The target was the archaeal large ribosomal subunit protein eL18.

Target sequence: MVKRTGPTNIYLRKLIHKLKKEGKKNEAGIYLYLAKLLNRSTRKRVEVNLGKLQKYAKDGDTVVIPGKLLASNNFNKKLTISVWRYSQSAREKAEKAGSTIISIEELLEANPKGSNVKIII

Starting minibinder: DIITKIYKILKYLEYYIYDKIKKDNILIIVKNKKGNYYRLYLEKKELIIKKISKKSSDTIIIII

Co-folded model of the target and the binder:
């Protein structure tokens, strides 16, 4: 059966293309790496829970997850979290802690050089 | 274990080891297909990859 994977695949393909284009233009290797990590089947894409952010991220960090953000029990870090997808529970807990969730496209537009951004994998 | 993770990341990024310099942390010089050189070192759980360039400060930080 020919089945469209819906708008997510179209938006993902556009995001990957934009990351490659802007990463080359700005000599920002982080966005080229993110494009490679996103350009995988859904089964193989990165999934990171808030527990890993709690353990390894520091307040004030900007982090990017080239995949899905999942909830965890304890989270109190104040981060800028850029993700492709997130569970609703992860969003609620992150925002309750004072963190901000943005799209990867928003990160790219706000920070074309990718300065001071940490990849969590 | 941690060294194995670093080599897997290098292989995925298609970075090739050019030189190994050991000091307080692991210090590796790598080269990509384009001919750019990067300095790699590990600080706790952060793998830091800095482009060696007079004009740019392209840095990739990966929490592994």
């Amino acid at each position: 059966m020919v089945k469209r994977t819906g708008p997510t695949n179209i938006y993902l393909r556009k995001l990957i293309h934009k990351l490659k284009k802007e990463g080359k233009k700005n000599e920002a290797g982080i966005y080229l790496y993110l494009a490679k990590l996103l350009n995988r089947s859904t089964r193989k894409r990165v999934e990171v829970n808030l527990g890993k952010l709690q353990k390894y991220a520091k307040d004030g960090d900007t982090v990017v997850i080239p995949g899905k953000l999942l909830a965890s029990n304890n989270f109190n870090k104040k981060l800028t979290i850029s993700v492709w997808r997130y569970s609703q529970s992860a969003r609620e807990k992150a925002e309750k802690a004072g963190s901000t969730i943005i799209s990867i496209e928003e990160l790219l537009e706000a920070n074309p050089k990718g300065s001071n951004v940490k990849i969590i994998i | 274990d941690i060294i194995t993770k670093i080599y897997k990341i290098l292989k995925y990024l298609e970075y090739y080891i050019y030189d190994k310099i050991k000091k307080d942390n692991i210090l590796i010089i790598v080269k990509n297909k384009k001919g750019n050189y990067y300095r790699l070192y590990l600080e706790k759980k952060e793998l830091i990859i800095k482009k060696i360039s007079k004009k740019s400060s392209d840095t990739i930080i990966i929490i592994i």

All structures and binding changes described here were computed predictions, not measurements.

The first step introduced I63K, and the binder was predicted to be far weaker than the starting design. Binder I63, in strand 5, had rested against target Y56, K118 and I120 while pairing its backbone with I119. With lysine, no reliable complex emerged, perhaps because a charge suited this largely nonpolar patch poorly. The starting design remained the current lead.

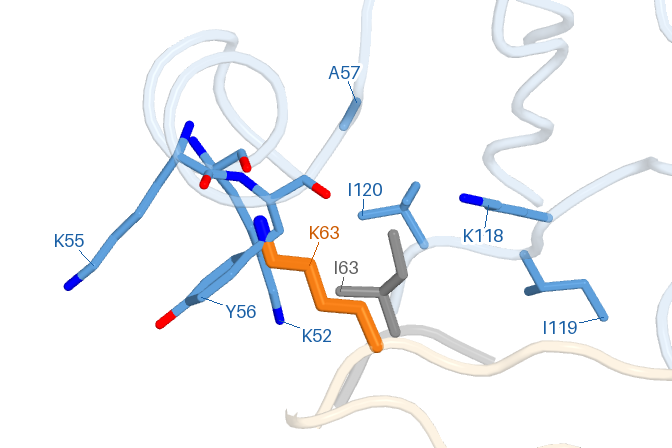
I63K laid onto the earlier pose, with the old side chain in gray, the new one in orange and target residues, including Y56, K118 and I120, in blue. Only one of the repeated predictions is pictured each time, with dashes for its possible hydrogen bonds; the text goes by what most predictions agree on, which may be fewer bonds.

Y12R/E46R/I60L was computed to be highly unfavorable for binding. In the current lead, Y12 of helix 1 lay against target Y33, K36 and L37, E46 of strand 4 grazed target K118, and I60 of strand 5 met target I30. The variant could not be placed with confidence, and the loss could not be assigned to any one mutation.

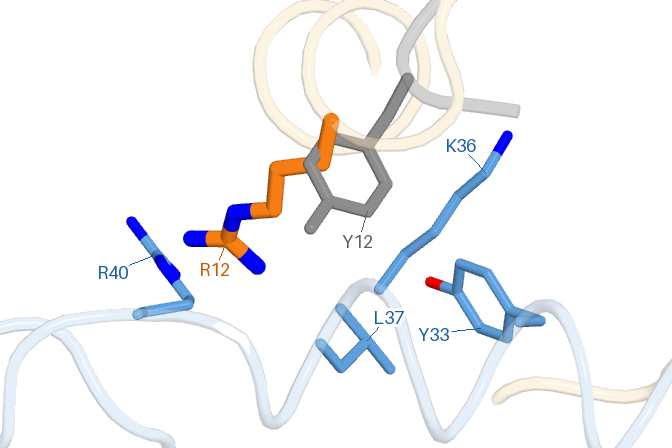
Y12R with target Y33, K36, L37 and R40.

The I9R variant was expected to bind the target far more weakly. Binder I9, in helix 1, had only brushed target Y33, yet arginine left the binding mode uncertain. So light a contact did not explain the loss, although a long, charged side chain may have been hard to accommodate there.

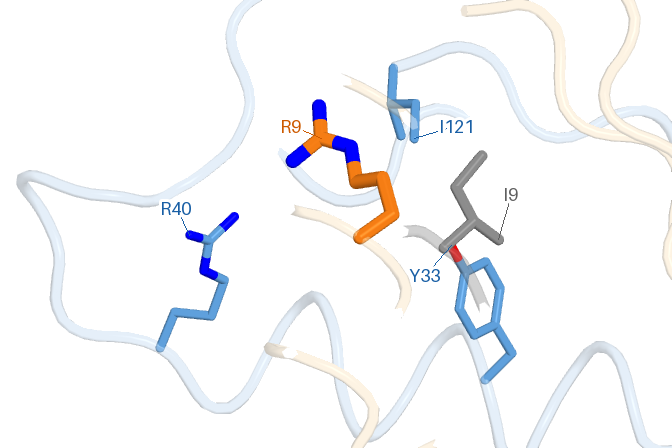
I9R with target Y33, R40 and I121.

The binder with K45R was predicted to be stronger than the current lead and replaced it. The loop lysine had leaned on target Y56, and arginine kept that contact while adding a hydrogen bond. The binder also shifted, bringing its I9 against target I121, Y12 against target R40 and I60 against target Y33. The gain may have owed as much to this repositioning as to the new bond.

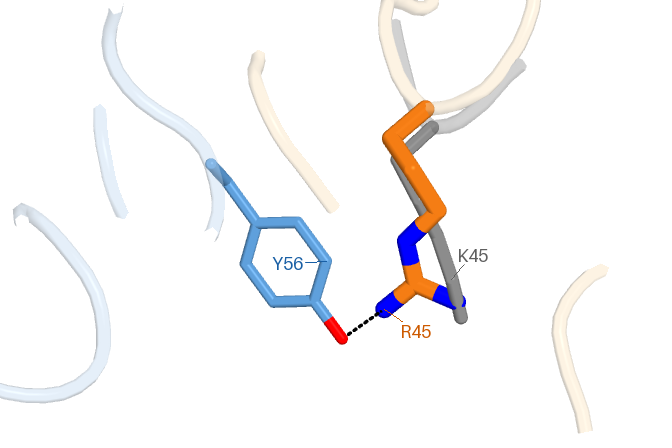
K45R with target Y56.

For Y12Q/I60T/I63F, the modelled effect on binding was unfavorable. Binder Q12 hydrogen-bonded to target Y33 but lacked the tyrosine's packing against L37 and R40. Binder T60 bonded to the backbone of target I30 but gave up G29 and Y33, and binder F63 no longer reached target Y56. Binder I9 also left target I121. The new hydrogen bonds apparently did not repay the lost packing.

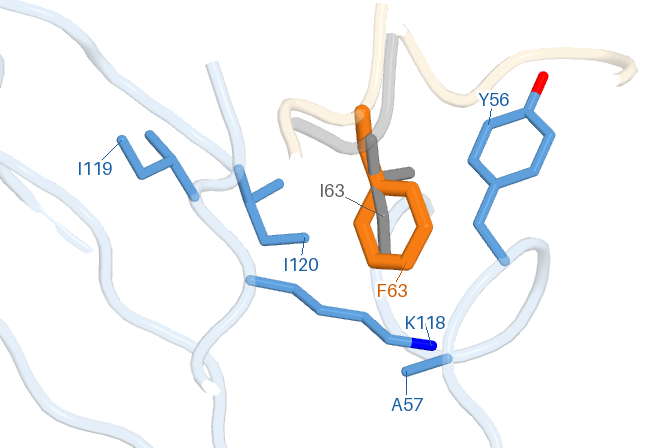
I63F with target Y56, K118, I119 and I120.

Taken alone, I63Y gave a variant predicted to bind far more weakly. No dependable arrangement replaced the isoleucine's contacts with target Y56, K118, I119 and I120. Together with the lysine and phenylalanine variants, this suggested a preference for a compact aliphatic side chain, whose β-branching also suits a strand.

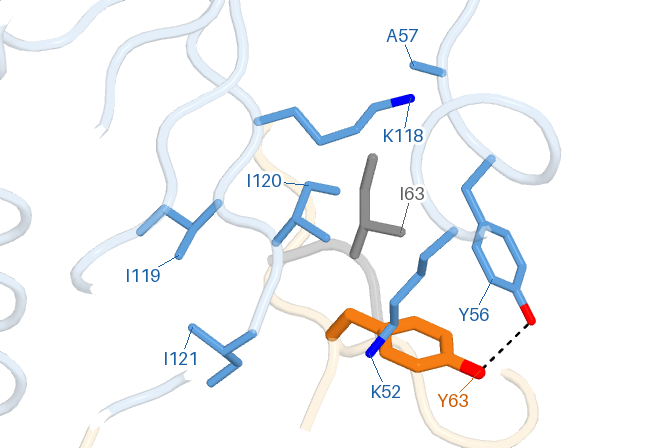
I63Y with target residues including Y56, K118 and I120.

The binder with R45G was computed to be much weaker than the current lead, and its position on the target was unresolved. Glycine removed the side chain that had packed against and hydrogen-bonded to target Y56. It may also have made the loop more flexible and costlier to order.

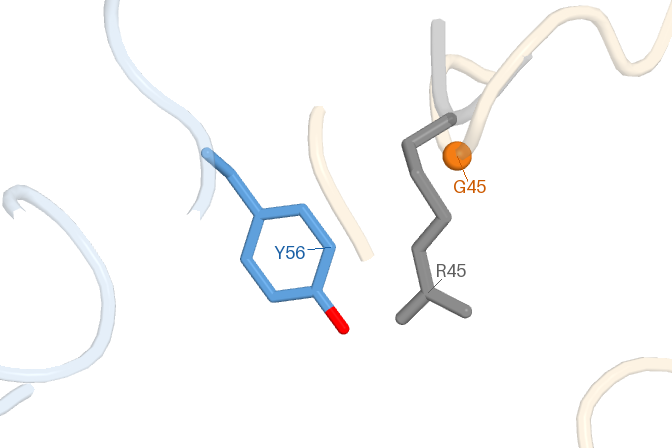
R45G with target Y56.

E46P was strongly unfavorable for predicted binding. Binder E46 had lain against target K118 in a salt bridge, whereas the proline variant yielded no trustworthy complex. Proline lacks both the negative charge and a backbone amide hydrogen, so it could have disturbed strand 4 as well as removing the ion pair.

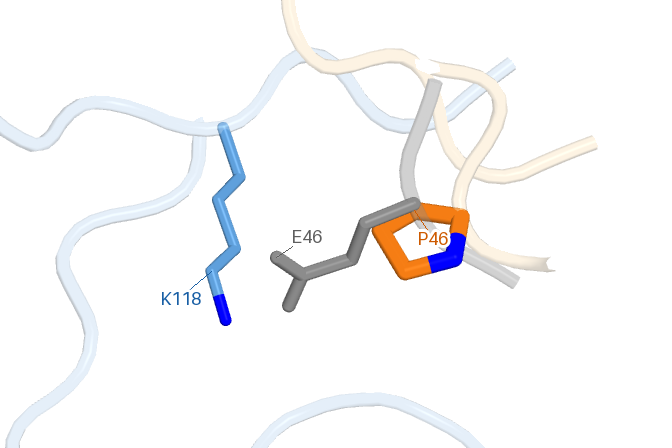
E46P with target K118.

Overall, the E46K variant was expected to bind more weakly. The salt bridge to target K118 vanished, and the lysine, presumably repelled, found no lasting partner. Binder D58 lost target A28 and G29, and binder I60 lost target Y33. New backbone hydrogen bonds from binder I63 and I64 to target I121 and K52, respectively, apparently did not compensate.

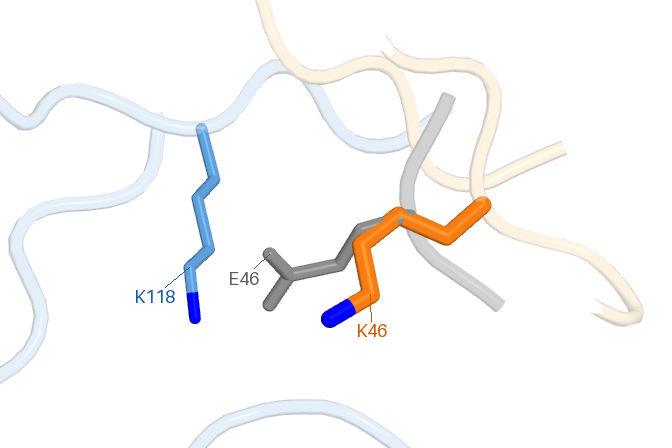
E46K with target K118.

The binder with D58S was modelled as weaker than the current lead. The loop aspartate had sat against target A28 and hydrogen-bonded to the backbone of G29, but serine held no stable contact. Packing of binder E46 on target K118 and binder I60 on target Y33 also disappeared. The short, neutral serine probably could not replace a carboxylate as the loop's anchor.

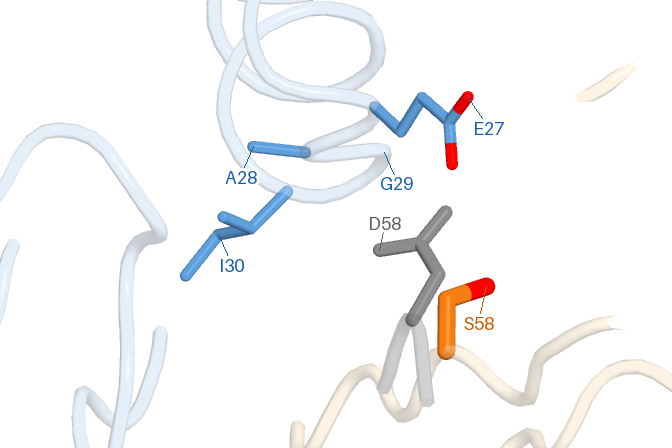
D58S with target E27, A28, G29 and I30.

K44D/I48T/I64L was computed to favor binding, and all three mutations joined K45R in the current lead. Binder positions 44, in a loop, and 48, in strand 4, made no persistent target contact before or after. The terminal I64 had only skimmed target K52, whereas L64 hydrogen-bonded to it through its backbone, and binder I63 gained a backbone bond with target I121. Longer strand pairing was a plausible cause, but no single mutation could be credited.

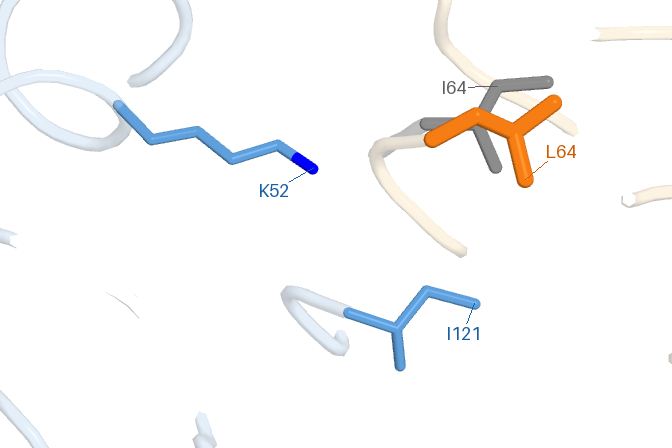
I64L with target K52 and I121.

The R45K variant, a reversion, was predicted to bind about as well as the current lead. Lysine still rested on target Y56, losing the hydrogen bond but also avoiding arginine's close approach to the positive target K52. These effects may have cancelled, so arginine's earlier advantage seemed to depend on context. R45 was retained.

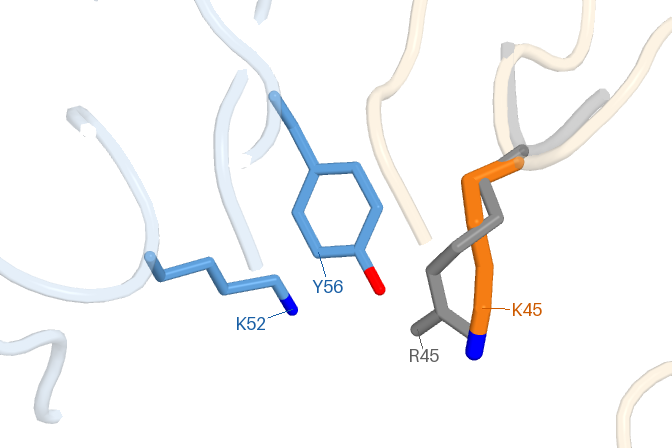
R45K with target K52 and Y56.

The binder with Y12E was expected to be stronger than the current lead, and the mutation was carried forward. Tyrosine had packed against target Y33 and L37 and hydrogen-bonded to R40. Glutamate gave up L37 but formed a salt bridge with R40 and a hydrogen bond to Y33, keeping the Y33 packing and a backbone bond to target K36. Charge pairing probably outweighed the lost packing, including that of binder I60 on target Y33. Neutral glutamine, tried earlier with other mutations, could not have formed such a bridge.

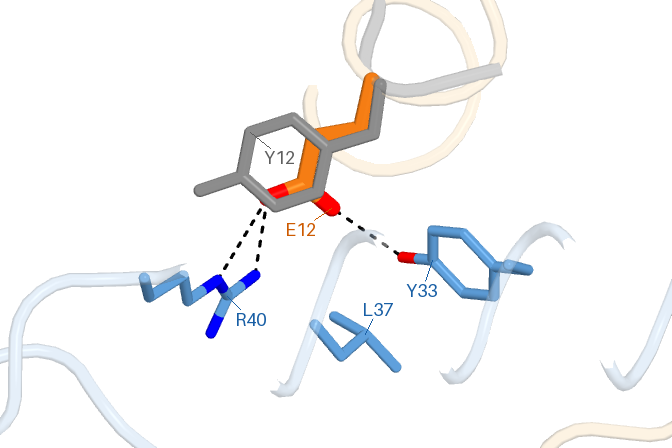
Y12E with target Y33, L37 and R40.

For L13P/E46K/I62L, the predicted effect was severely unfavorable, and no credible pose was found. Binder L13 had contacted target Y33, E46 had paired with target K118, and I62 had nestled among target Y33, I119 and I121. E46K had already been detrimental alone, and proline may have distorted helix 1, but the effect of I62L remained unknown.

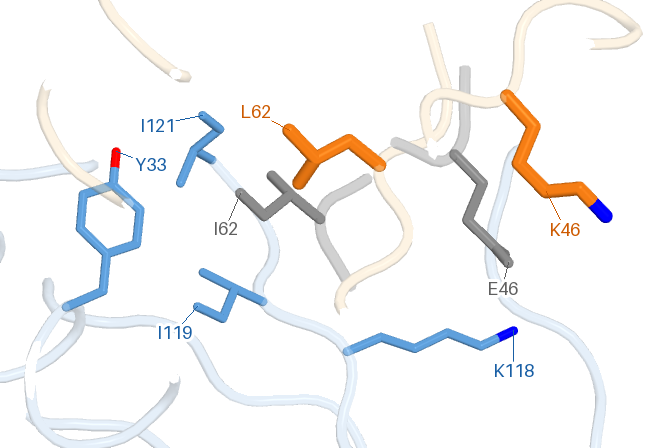
I62L and E46K laid onto the earlier pose, with target Y33, K118, I119 and I121.

All told, the L13Y variant was computed to bind far more weakly. The tyrosine kept target Y33 and reached K36, and binder L64 gained target I121. However, binder I9 lost I121, and binder E12 lost its hydrogen bond to Y33. The larger ring seemed to make its extra contact at the expense of its neighbours in helix 1.

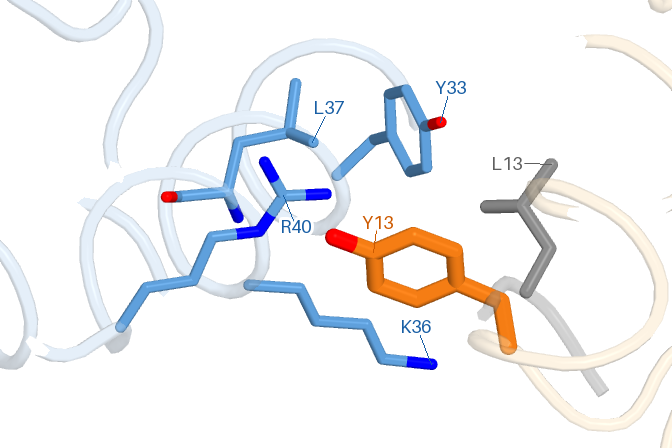
L13Y with target Y33, K36, L37 and R40.

The binder with I61K was comparable in predicted affinity to the current lead, which was kept. Both residues lay against target K118 and paired with the backbone of I119. This strand 5 position appeared to work mainly through its backbone, with lysine's methylene groups supplying adequate packing.

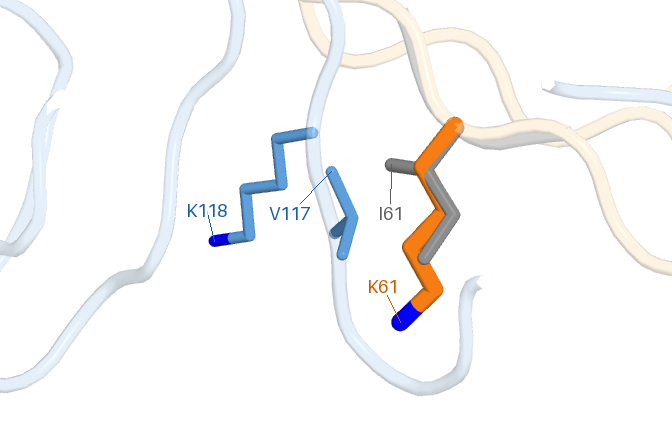
I61K with target V117 and K118.

L13M was unfavorable for modelled binding. Leucine had touched only target Y33, while methionine also reached G29 and I30 in a shifted pose. Binder E14 gained a salt bridge with target K24 and contact with L32, but binder I9 was parted from target I121. As with tyrosine, new contacts seemed a poor exchange for the original seating of the helix.

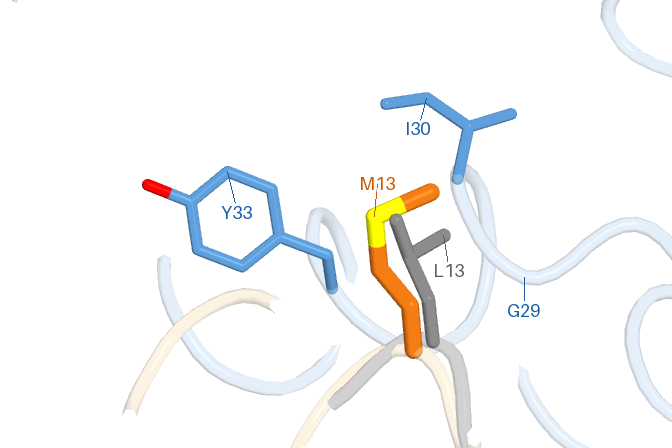
L13M with target G29, I30 and Y33, the old binder laid onto the new pose.

On balance, the I9M variant was predicted to bind more weakly. Isoleucine had spanned target Y33 and I121, but methionine kept only Y33, while binder L64 took up contact with I121. Binder E12 lost its packing on Y33 and its backbone bond to target K36. With arginine also disfavored, the site seemed to need isoleucine's shape as well as its hydrophobicity.

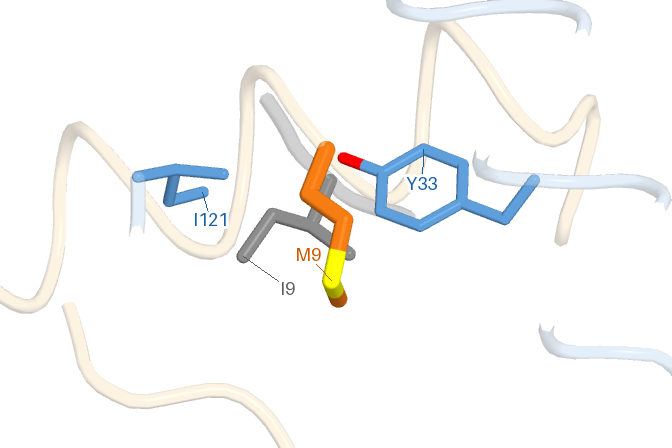
I9M with target Y33 and I121.

The binder with S56I was expected to be far weaker than the current lead. The loop serine had lightly touched target E27, and isoleucine instead grazed target S115. Binder K55 and S57 engaged E27, but binder D58 lost its hold on target A28 and G29. The bulky, nonpolar residue may have reshaped the loop and dislodged that anchor.

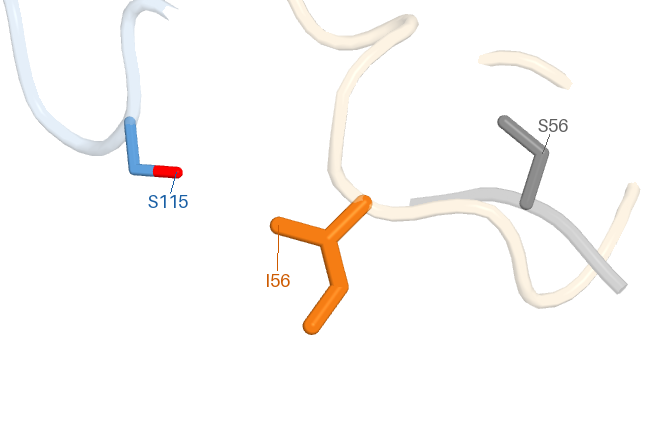
S56I with target S115, the old binder laid onto the new pose.

The best design carried Y12E/K44D/K45R/I48T/I64L. It had a confidently modelled interface and was predicted to bind far more strongly than the starting design.

Final sequence: DIITKIYKILKELEYYIYDKIKKDNILIIVKNKKGNYYRLYLEDRELTIKKISKKSSDTIIIIL

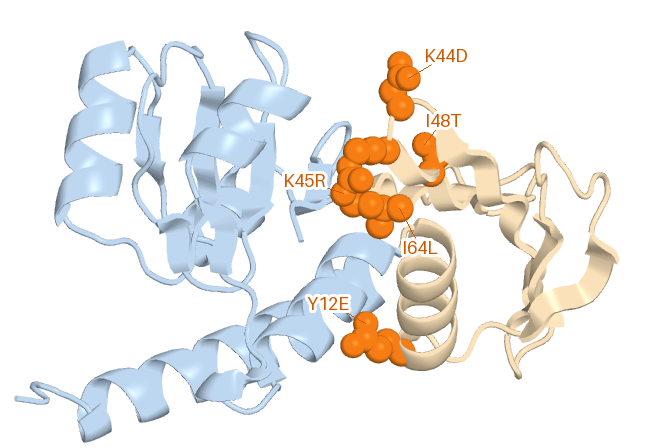
The whole final complex, with the target in pale blue, the binder in pale orange and side chains that differ from the start as orange spheres.

The predictions favored a binder whose strand 5 paired with the backbone of target I119 and I121, followed by a backbone bond from binder position 64 to target K52. Isoleucines at binder positions 60, 62 and 63 covered the surface formed by target I30, Y33, Y56 and K118 to I121, while position 61 tolerated lysine. In helix 1, the preferred residues were isoleucine at 9 and leucine at 13, both against target Y33, and glutamate at 12, opposite target R40.

Around this core, the predictions favored arginine or lysine at binder position 45 against target Y56, glutamate at 46 to pair with target K118, and aspartate at 58 to hold the backbone of target G29. They disfavored positive charge at binder positions 9, 46 and 63, aromatic rings at 13 and 63, methionine at 9 and 13, glycine at 45, proline at 46 and isoleucine at 56. New contacts generally did not help when they displaced I9 or D58 from the target.